# Nanobody design against a bacterial nucleoside diphosphate kinase regulator

Target sequence: MKTDTRTIYVTESDKAKLEDLFDYVSNVWKRDQRYLDALRQELERAEVVAAADIPPDVITMNSQVRVRDLDSGDITVYTLVFPRDADFSRNRISILAPIGTALLGSRVRDIIEWKVPAGTRRLKVESVLYQPEAAEQESNSSGAHHRRSIYQAA

Starting nanobody: EVQLVESGGGLVQPGGSLRLSCAASGFTFSNIFIAWFRQAPGKEREGVSGIAIRTDVIYYADSVKGRFTISSDNAKNTVYLQMNSLRPEDTAVYYCARGDRNRGRKRGRELPLYWGKGTLVTVSS

Folding the sequences together gives this model.
Amino acid sequence: MKTDTRTIYVTESDKAKLEDLFDYVSNVWKRDQRYLDALRQELERAEVVAAADIPPDVITMNSQVRVRDLDSGDITVYTLVFPRDADFSRNRISILAPIGTALLGSRVRDIIEWKVPAGTRRLKVESVLYQPEAAEQESNSSGAHHRRSIYQAA
Amino acid sequence: EVQLVESGGGLVQPGGSLRLSCAASGFTFSNIFIAWFRQAPGKEREGVSGIAIRTDVIYYADSVKGRFTISSDNAKNTVYLQMNSLRPEDTAVYYCARGDRNRGRKRGRELPLYWGKGTLVTVSS
């Protein structure tokens, strides 16, 4: 129940997009918003940084991540996306979904817990397979020293 | 004066397409969002799609995702809703509405304050 406070690192562009998305949902959508309200509060105190300053093991928008369900042992690879890019059949998870709200800002080795009707789900973030900010830095650096867009826990 | 004028409605056969326009005036087309709502006879008004003008963040209701596309032409202060693969259940009056950014951080379930008069879409054989 006690949640760890996570520092969300975001670019200015993604912060603006997330803020606009949340305002739209608040004006239009009649669903339980407790997860979104918590994320909105975290976003208010997020560290707004240049892409180069985002730690490569942090889940950002459009990151691809490997997670393990600690109860079942199942491994799933998710891509965290804005709603228009969501595709359940390809594990492209909307930021508006409960899992999506929990993934943003988590880091490799974090354990994410939340309550569902059937109990408490526990997922471990095992690796960030792709982070757009890290991939952008690799491209911009032109081979100075390649920072991988993939990060895994040791 | 804030005005929103919808156009492009009409009668179309199932599987057909229509493009709705929402021409906006009386405000700066910048830090706002425009949303399409629809209301079928005997039903409550429902959100269809929305676009935040500043960031191009887009949302679709599940019932229209993959079939409808929202876009904006900021130079013309106009938002479009391209509706493809239309079905009889898409029959409704379609409204555009302006929502403002919620600077108060209060969760707002209130409908937008500014609405157009609507344009009728009928999908029927």

The site centred on a helical stretch of the target from Ala16 to Val28, which mixes acidic side chains with the aromatic Tyr24. It extended to the Trp29–Arg31 loop, the Pro83–Ala86 segment and Leu96. Residues are numbered sequentially along each chain, with no antibody numbering scheme.

None of these binders was made or tested, and all structures and binding effects are predictions. Each mutant was built on, and compared with, the best design up to that point, called the current lead.

## 1. Isoleucine 58 to leucine

With isoleucine 58 changed to leucine, predicted binding was essentially unaffected, and the starting design remained the lead. Both side chains at this CDR2 position rested against the target's Arg84. The contact apparently tolerated either branching pattern.

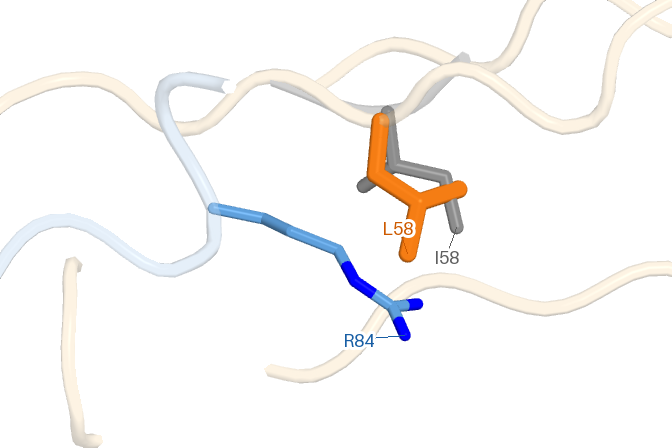
Isoleucine 58 to leucine beside the target's Arg84, with the old side chain gray, the new one orange and target residues blue. Only one of the repeated predictions is pictured each time, with dashes for its possible hydrogen bonds; the text counts only contacts that most of the models share.

## 2. Arginine 54 to phenylalanine and tyrosine 59 to phenylalanine

In terms of predicted binding, changing both arginine 54 and tyrosine 59 to phenylalanine was a step backward, and the pair was dropped. In CDR2, Arg54 had formed a salt bridge with the target's Asp20, whereas Phe54 found no stable partner. Phe59 kept the target's Tyr24 and Trp29 but lost Pro83 and Leu96. Either the missing charge or the missing hydroxyl could have been responsible.

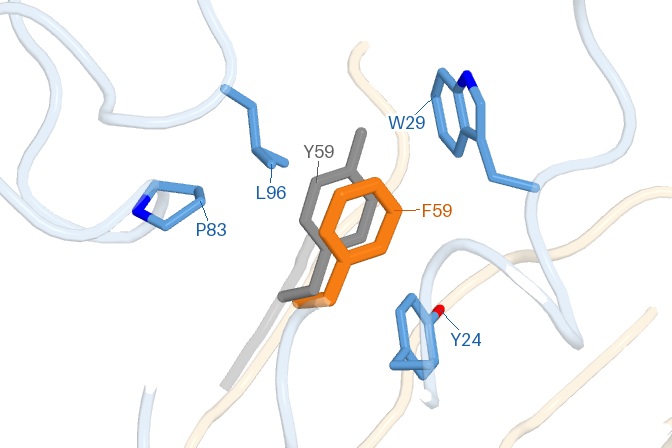
Tyrosine 59 to phenylalanine, with the target's Tyr24, Trp29, Pro83 and Leu96.

## 3. Alanine 52 to asparagine

Applied to this binder, alanine 52 to asparagine was predicted to be highly detrimental and was discarded. The small CDR2 alanine had sat against the target's Asp20. The mutant could not be placed reliably on the target, so crowding by the larger amide is only a possible explanation.

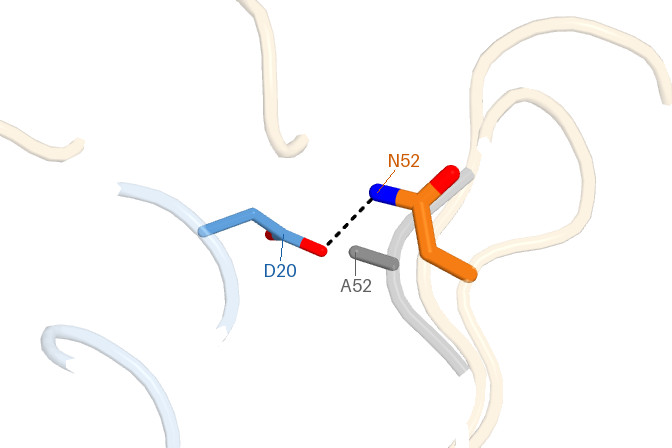
Alanine 52 to asparagine, with the target's Asp20.

## 4. Glycine 108 to arginine and glutamate 110 to lysine

In a word, the prediction for glycine 108 to arginine with glutamate 110 to lysine was better, and this mutant became the current lead. The old CDR3 residues had only grazed the target's Ser26 and Asn27. The new ones also made light contact, with Arg108 reaching toward the target's Asp37 and Arg40. Elsewhere, the binder's Arg54 gained a salt bridge to the target's Glu19 and lay against Ala16 and Asp20. Added positive charge may have suited this acidic surface, but neither change could be credited alone.

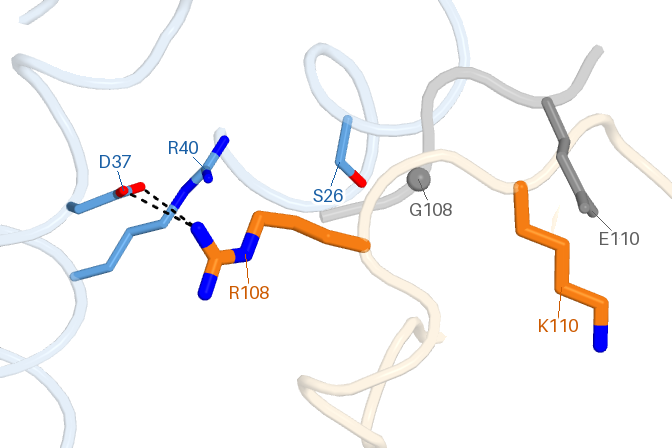
Glycine 108 to arginine and glutamate 110 to lysine, with the target's Ser26, Asp37 and Arg40.

## 5. Isoleucine 34 to threonine

For the isoleucine 34 to threonine mutant, computed binding improved, and it took over as the lead. Neither residue at this CDR1 position made lasting contact with the target. In CDR3, Leu111 gained packing and a backbone hydrogen bond with the target's Asn27, while the binder's Asn102 let go of the target's Ser26, and its Arg109 of Trp29 and Lys30. The effect was presumably indirect, perhaps through loop positioning.

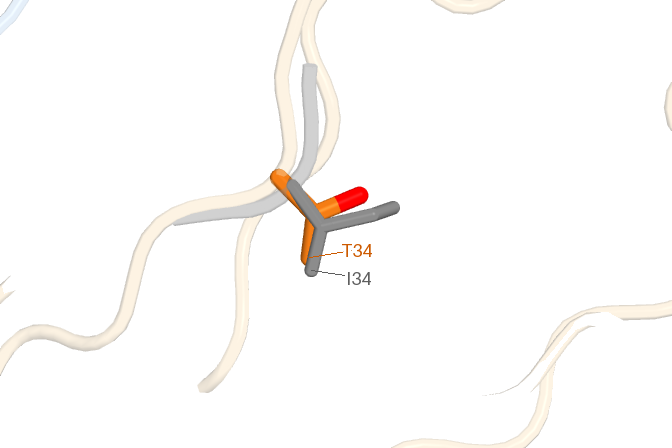
Isoleucine 34 to threonine, with no target residue near enough to draw.

## 6. Lysine 106 to tryptophan

Under the lysine 106 to tryptophan change, the modelled interaction was about as favourable as before, so the lysine stayed. This CDR3 residue had no regular partner, and the tryptophan merely brushed the target's Asp23 and Ser26. A large ring probably offered little with so little of it buried.

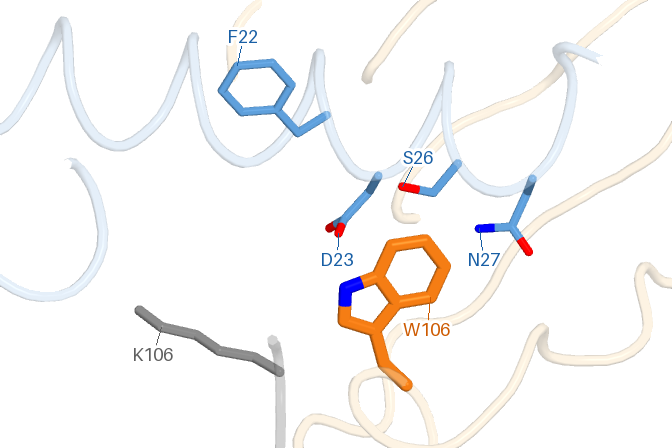
Lysine 106 to tryptophan, with the old binder laid onto the new pose and the target's Phe22, Asp23, Ser26 and Asn27.

## 7. Leucine 111 to glutamine

Leucine 111 to glutamine was neither a gain nor a loss in predicted binding and was not kept. The glutamine gave up the leucine's packing and backbone hydrogen bond with the target's Asn27. The binder's nearby Leu113 settled against Asn27 instead, which may have compensated.

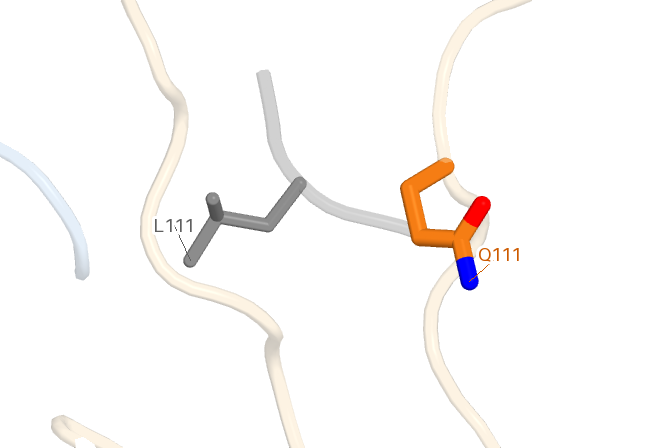
Leucine 111 to glutamine, with the old binder laid onto the new pose and no target residue near enough to draw.

## 8. Glycine 50 to tyrosine

Glycine 50 to tyrosine was predicted to be very harmful to binding, and the lead stood. The CDR2 glycine had only skimmed the target's Tyr24. The new ring lay against the target's Asp23 and Tyr24, and the tyrosine hydrogen-bonded to the Asp20 backbone. However, the binder's Phe33 lost its contact with Tyr24, and its Val57 lost the target's Leu21. The bulk seemed to have displaced better-fitting neighbours.

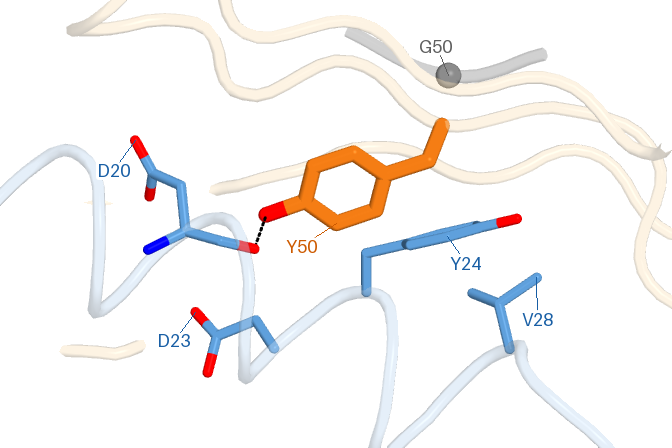
Glycine 50 to tyrosine, with the target's Asp20, Asp23, Tyr24 and Val28.

## 9. Leucine 113 to phenylalanine

The predicted verdict on leucine 113 to phenylalanine was much worse, and the change was set aside. The CDR3 leucine had made glancing contact with the target's Asn27, and the phenylalanine lay more fully against it. The contacts did not explain the decline.

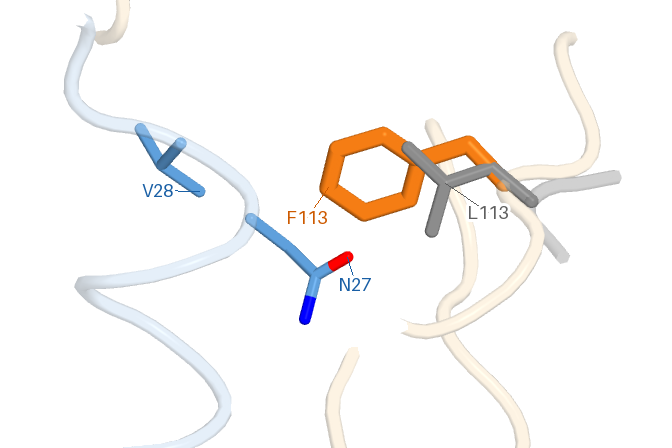
Leucine 113 to phenylalanine, with the target's Asn27 and Val28.

## 10. Alanine 52 to leucine

For the alanine 52 to leucine mutant, modelled binding deteriorated, so the alanine was retained. Leucine reached beyond the target's Asp20 to Leu21 and Tyr24, but the binder shifted, and its Arg54 lost packing with the target's Ala16 and Asp20 and the salt bridge to Glu19. Together with the asparagine result, this suggested limited room at position 52.

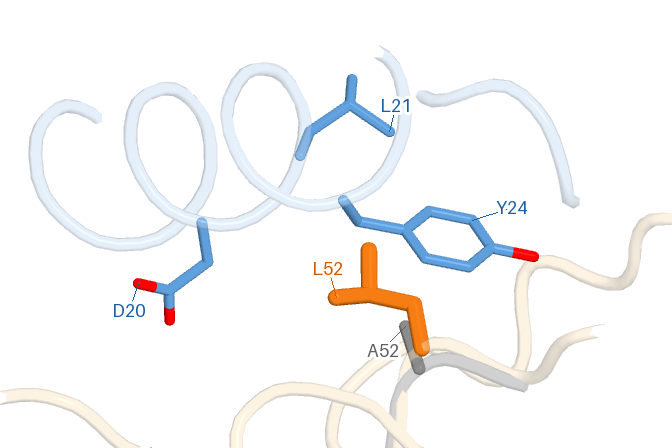
Alanine 52 to leucine, with the old binder laid onto the new pose and the target's Asp20, Leu21 and Tyr24.

## 11. Isoleucine 32 to glycine

With isoleucine 32 changed to glycine, the predicted interaction was favoured, making this the current lead. The CDR1 isoleucine had leaned on the target's Asp23. Glycine gave up that contact, while the binder's Ala35 came to rest against the target's Tyr24. Removing a hydrophobic group from beside a carboxylate may have helped, as may a more flexible loop.

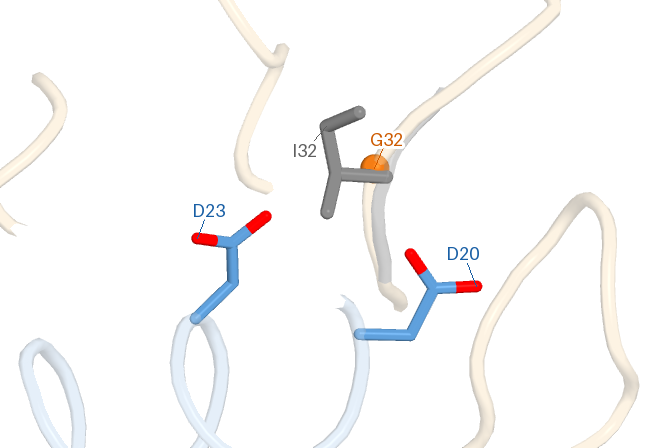
Isoleucine 32 to glycine, with the target's Asp20 and Asp23.

## 12. Tyrosine 59 to glutamate

Tyrosine 59 to glutamate was a large step backward in computed binding and was not carried forward. The tyrosine had nestled among the target's Tyr24, Trp29, Pro83 and Leu96, hydrogen-bonding to Trp29. Glutamate touched the target's Leu21, Tyr24 and Pro83 and made a backbone hydrogen bond to Tyr24, but lost Trp29 and Leu96. The binder's Lys65 also lost its hydrogen bond to the target's Pro83 backbone. A carboxylate was probably ill suited to this largely nonpolar pocket.

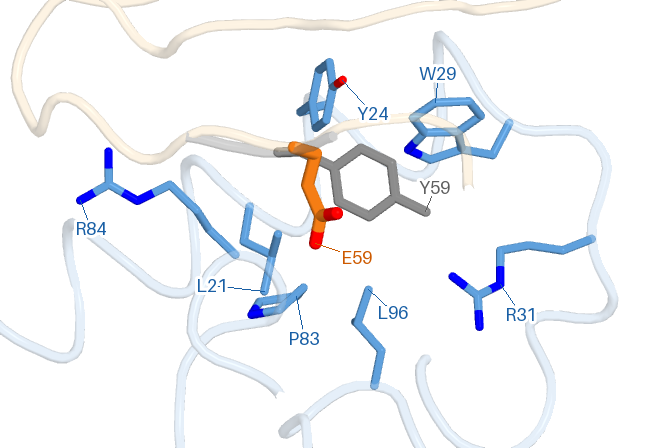
Tyrosine 59 to glutamate, with the target's Leu21, Tyr24, Trp29, Arg31, Pro83, Arg84 and Leu96.

## 13. Phenylalanine 33 to glutamine

Applied to the current lead, phenylalanine 33 to glutamine was predicted to be severely detrimental and was dropped. The CDR1 ring had covered the target's Asp23, Tyr24, Asn27 and Val28. Glutamine held only Tyr24, adding a hydrogen bond to its backbone. That bond apparently could not replace broad aromatic packing along the helix.

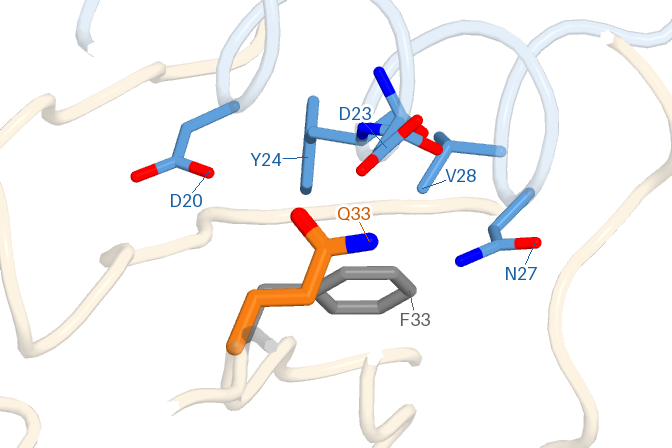
Phenylalanine 33 to glutamine, with the target's Asp20, Asp23, Tyr24, Asn27 and Val28.

## 14. Arginine 54 to histidine

In short, arginine 54 to histidine was far worse in the prediction, and the arginine stayed. It had formed salt bridges with the target's Glu19 and Asp20 and lain along Ala16. Histidine, shorter and mostly uncharged, made no persistent contact, like phenylalanine before it. Reach and positive charge both seemed to matter here.

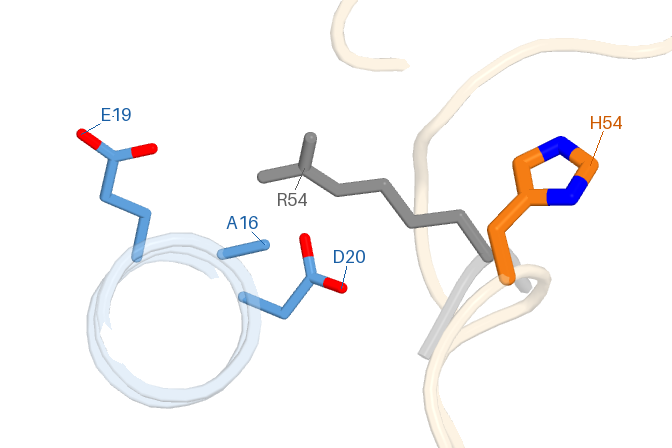
Arginine 54 to histidine, with the target's Ala16, Glu19 and Asp20.

## 15. Alanine 52 to asparagine

When alanine 52 to asparagine was tried on the current lead, predicted binding deteriorated sharply, and the change was discarded. This time the asparagine could be placed, touching the target's Asp20 as alanine had and adding a hydrogen bond to it. But the binder's Phe33 lost the target's Val28, its Arg54 lost Ala16, and its Arg45 lost a backbone hydrogen bond to Lys30. Extra bulk again appeared to disturb the surrounding fit.

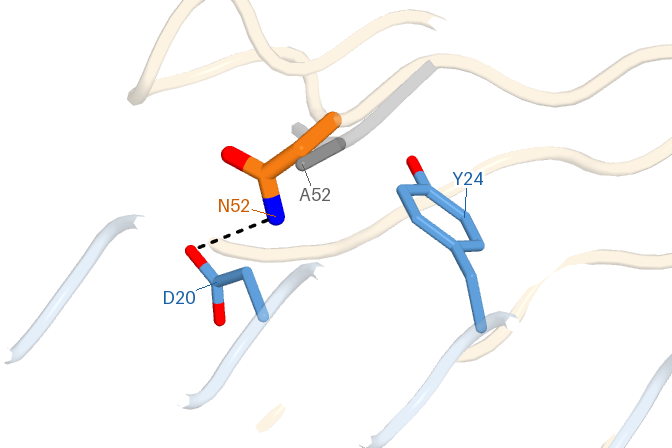
Alanine 52 to asparagine, with the target's Asp20 and Tyr24.

## Final design

The best design was mutant 11, which carried isoleucine 32 to glycine, isoleucine 34 to threonine, glycine 108 to arginine and glutamate 110 to lysine. Its predicted binding was far better than that of the starting nanobody, and its interface was modelled with confidence.

Final sequence: EVQLVESGGGLVQPGGSLRLSCAASGFTFSNGFTAWFRQAPGKEREGVSGIAIRTDVIYYADSVKGRFTISSDNAKNTVYLQMNSLRPEDTAVYYCARGDRNRGRKRRRKLPLYWGKGTLVTVSS

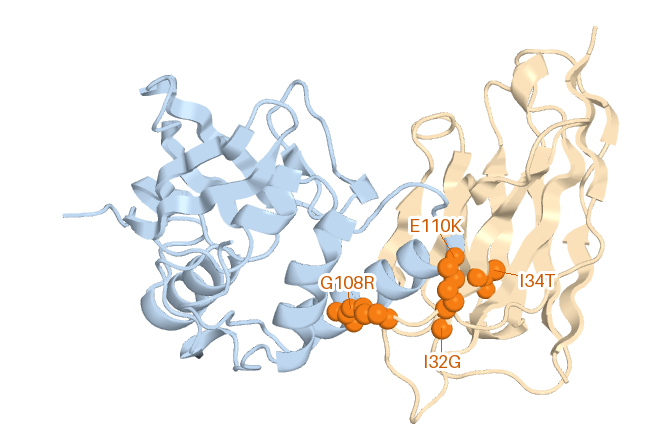
The final complex, with the target pale blue, the binder pale orange and side chains that differ from the start as orange spheres.

## What the target wants from a binder

The predictions favoured aromatic side chains around the target's Tyr24: the binder's Phe33 along the helix, and its Tyr59 in the pocket shared with Trp29, Pro83 and Leu96. They also favoured a long, positive side chain at binder position 54, facing the target's Glu19 and Asp20. The binder's Thr55, Val57 and Lys65 supported this core, and its Glu44 and Arg101 paired with the target's Lys30 and Asp23 respectively, though none of these was varied.

Small residues were preferred at binder positions 32, 50 and 52, threonine at 34, and the basic pair at 108 and 110. Positions 58, 106 and 111 tolerated the replacements tried. The predictions argued against extra bulk at 50, 52 or 113, against trading the rings at 33 and 59 for polar side chains, and against removing the charge at 54. A new hydrogen bond or a larger contact did not pay when it came at the expense of these core interactions.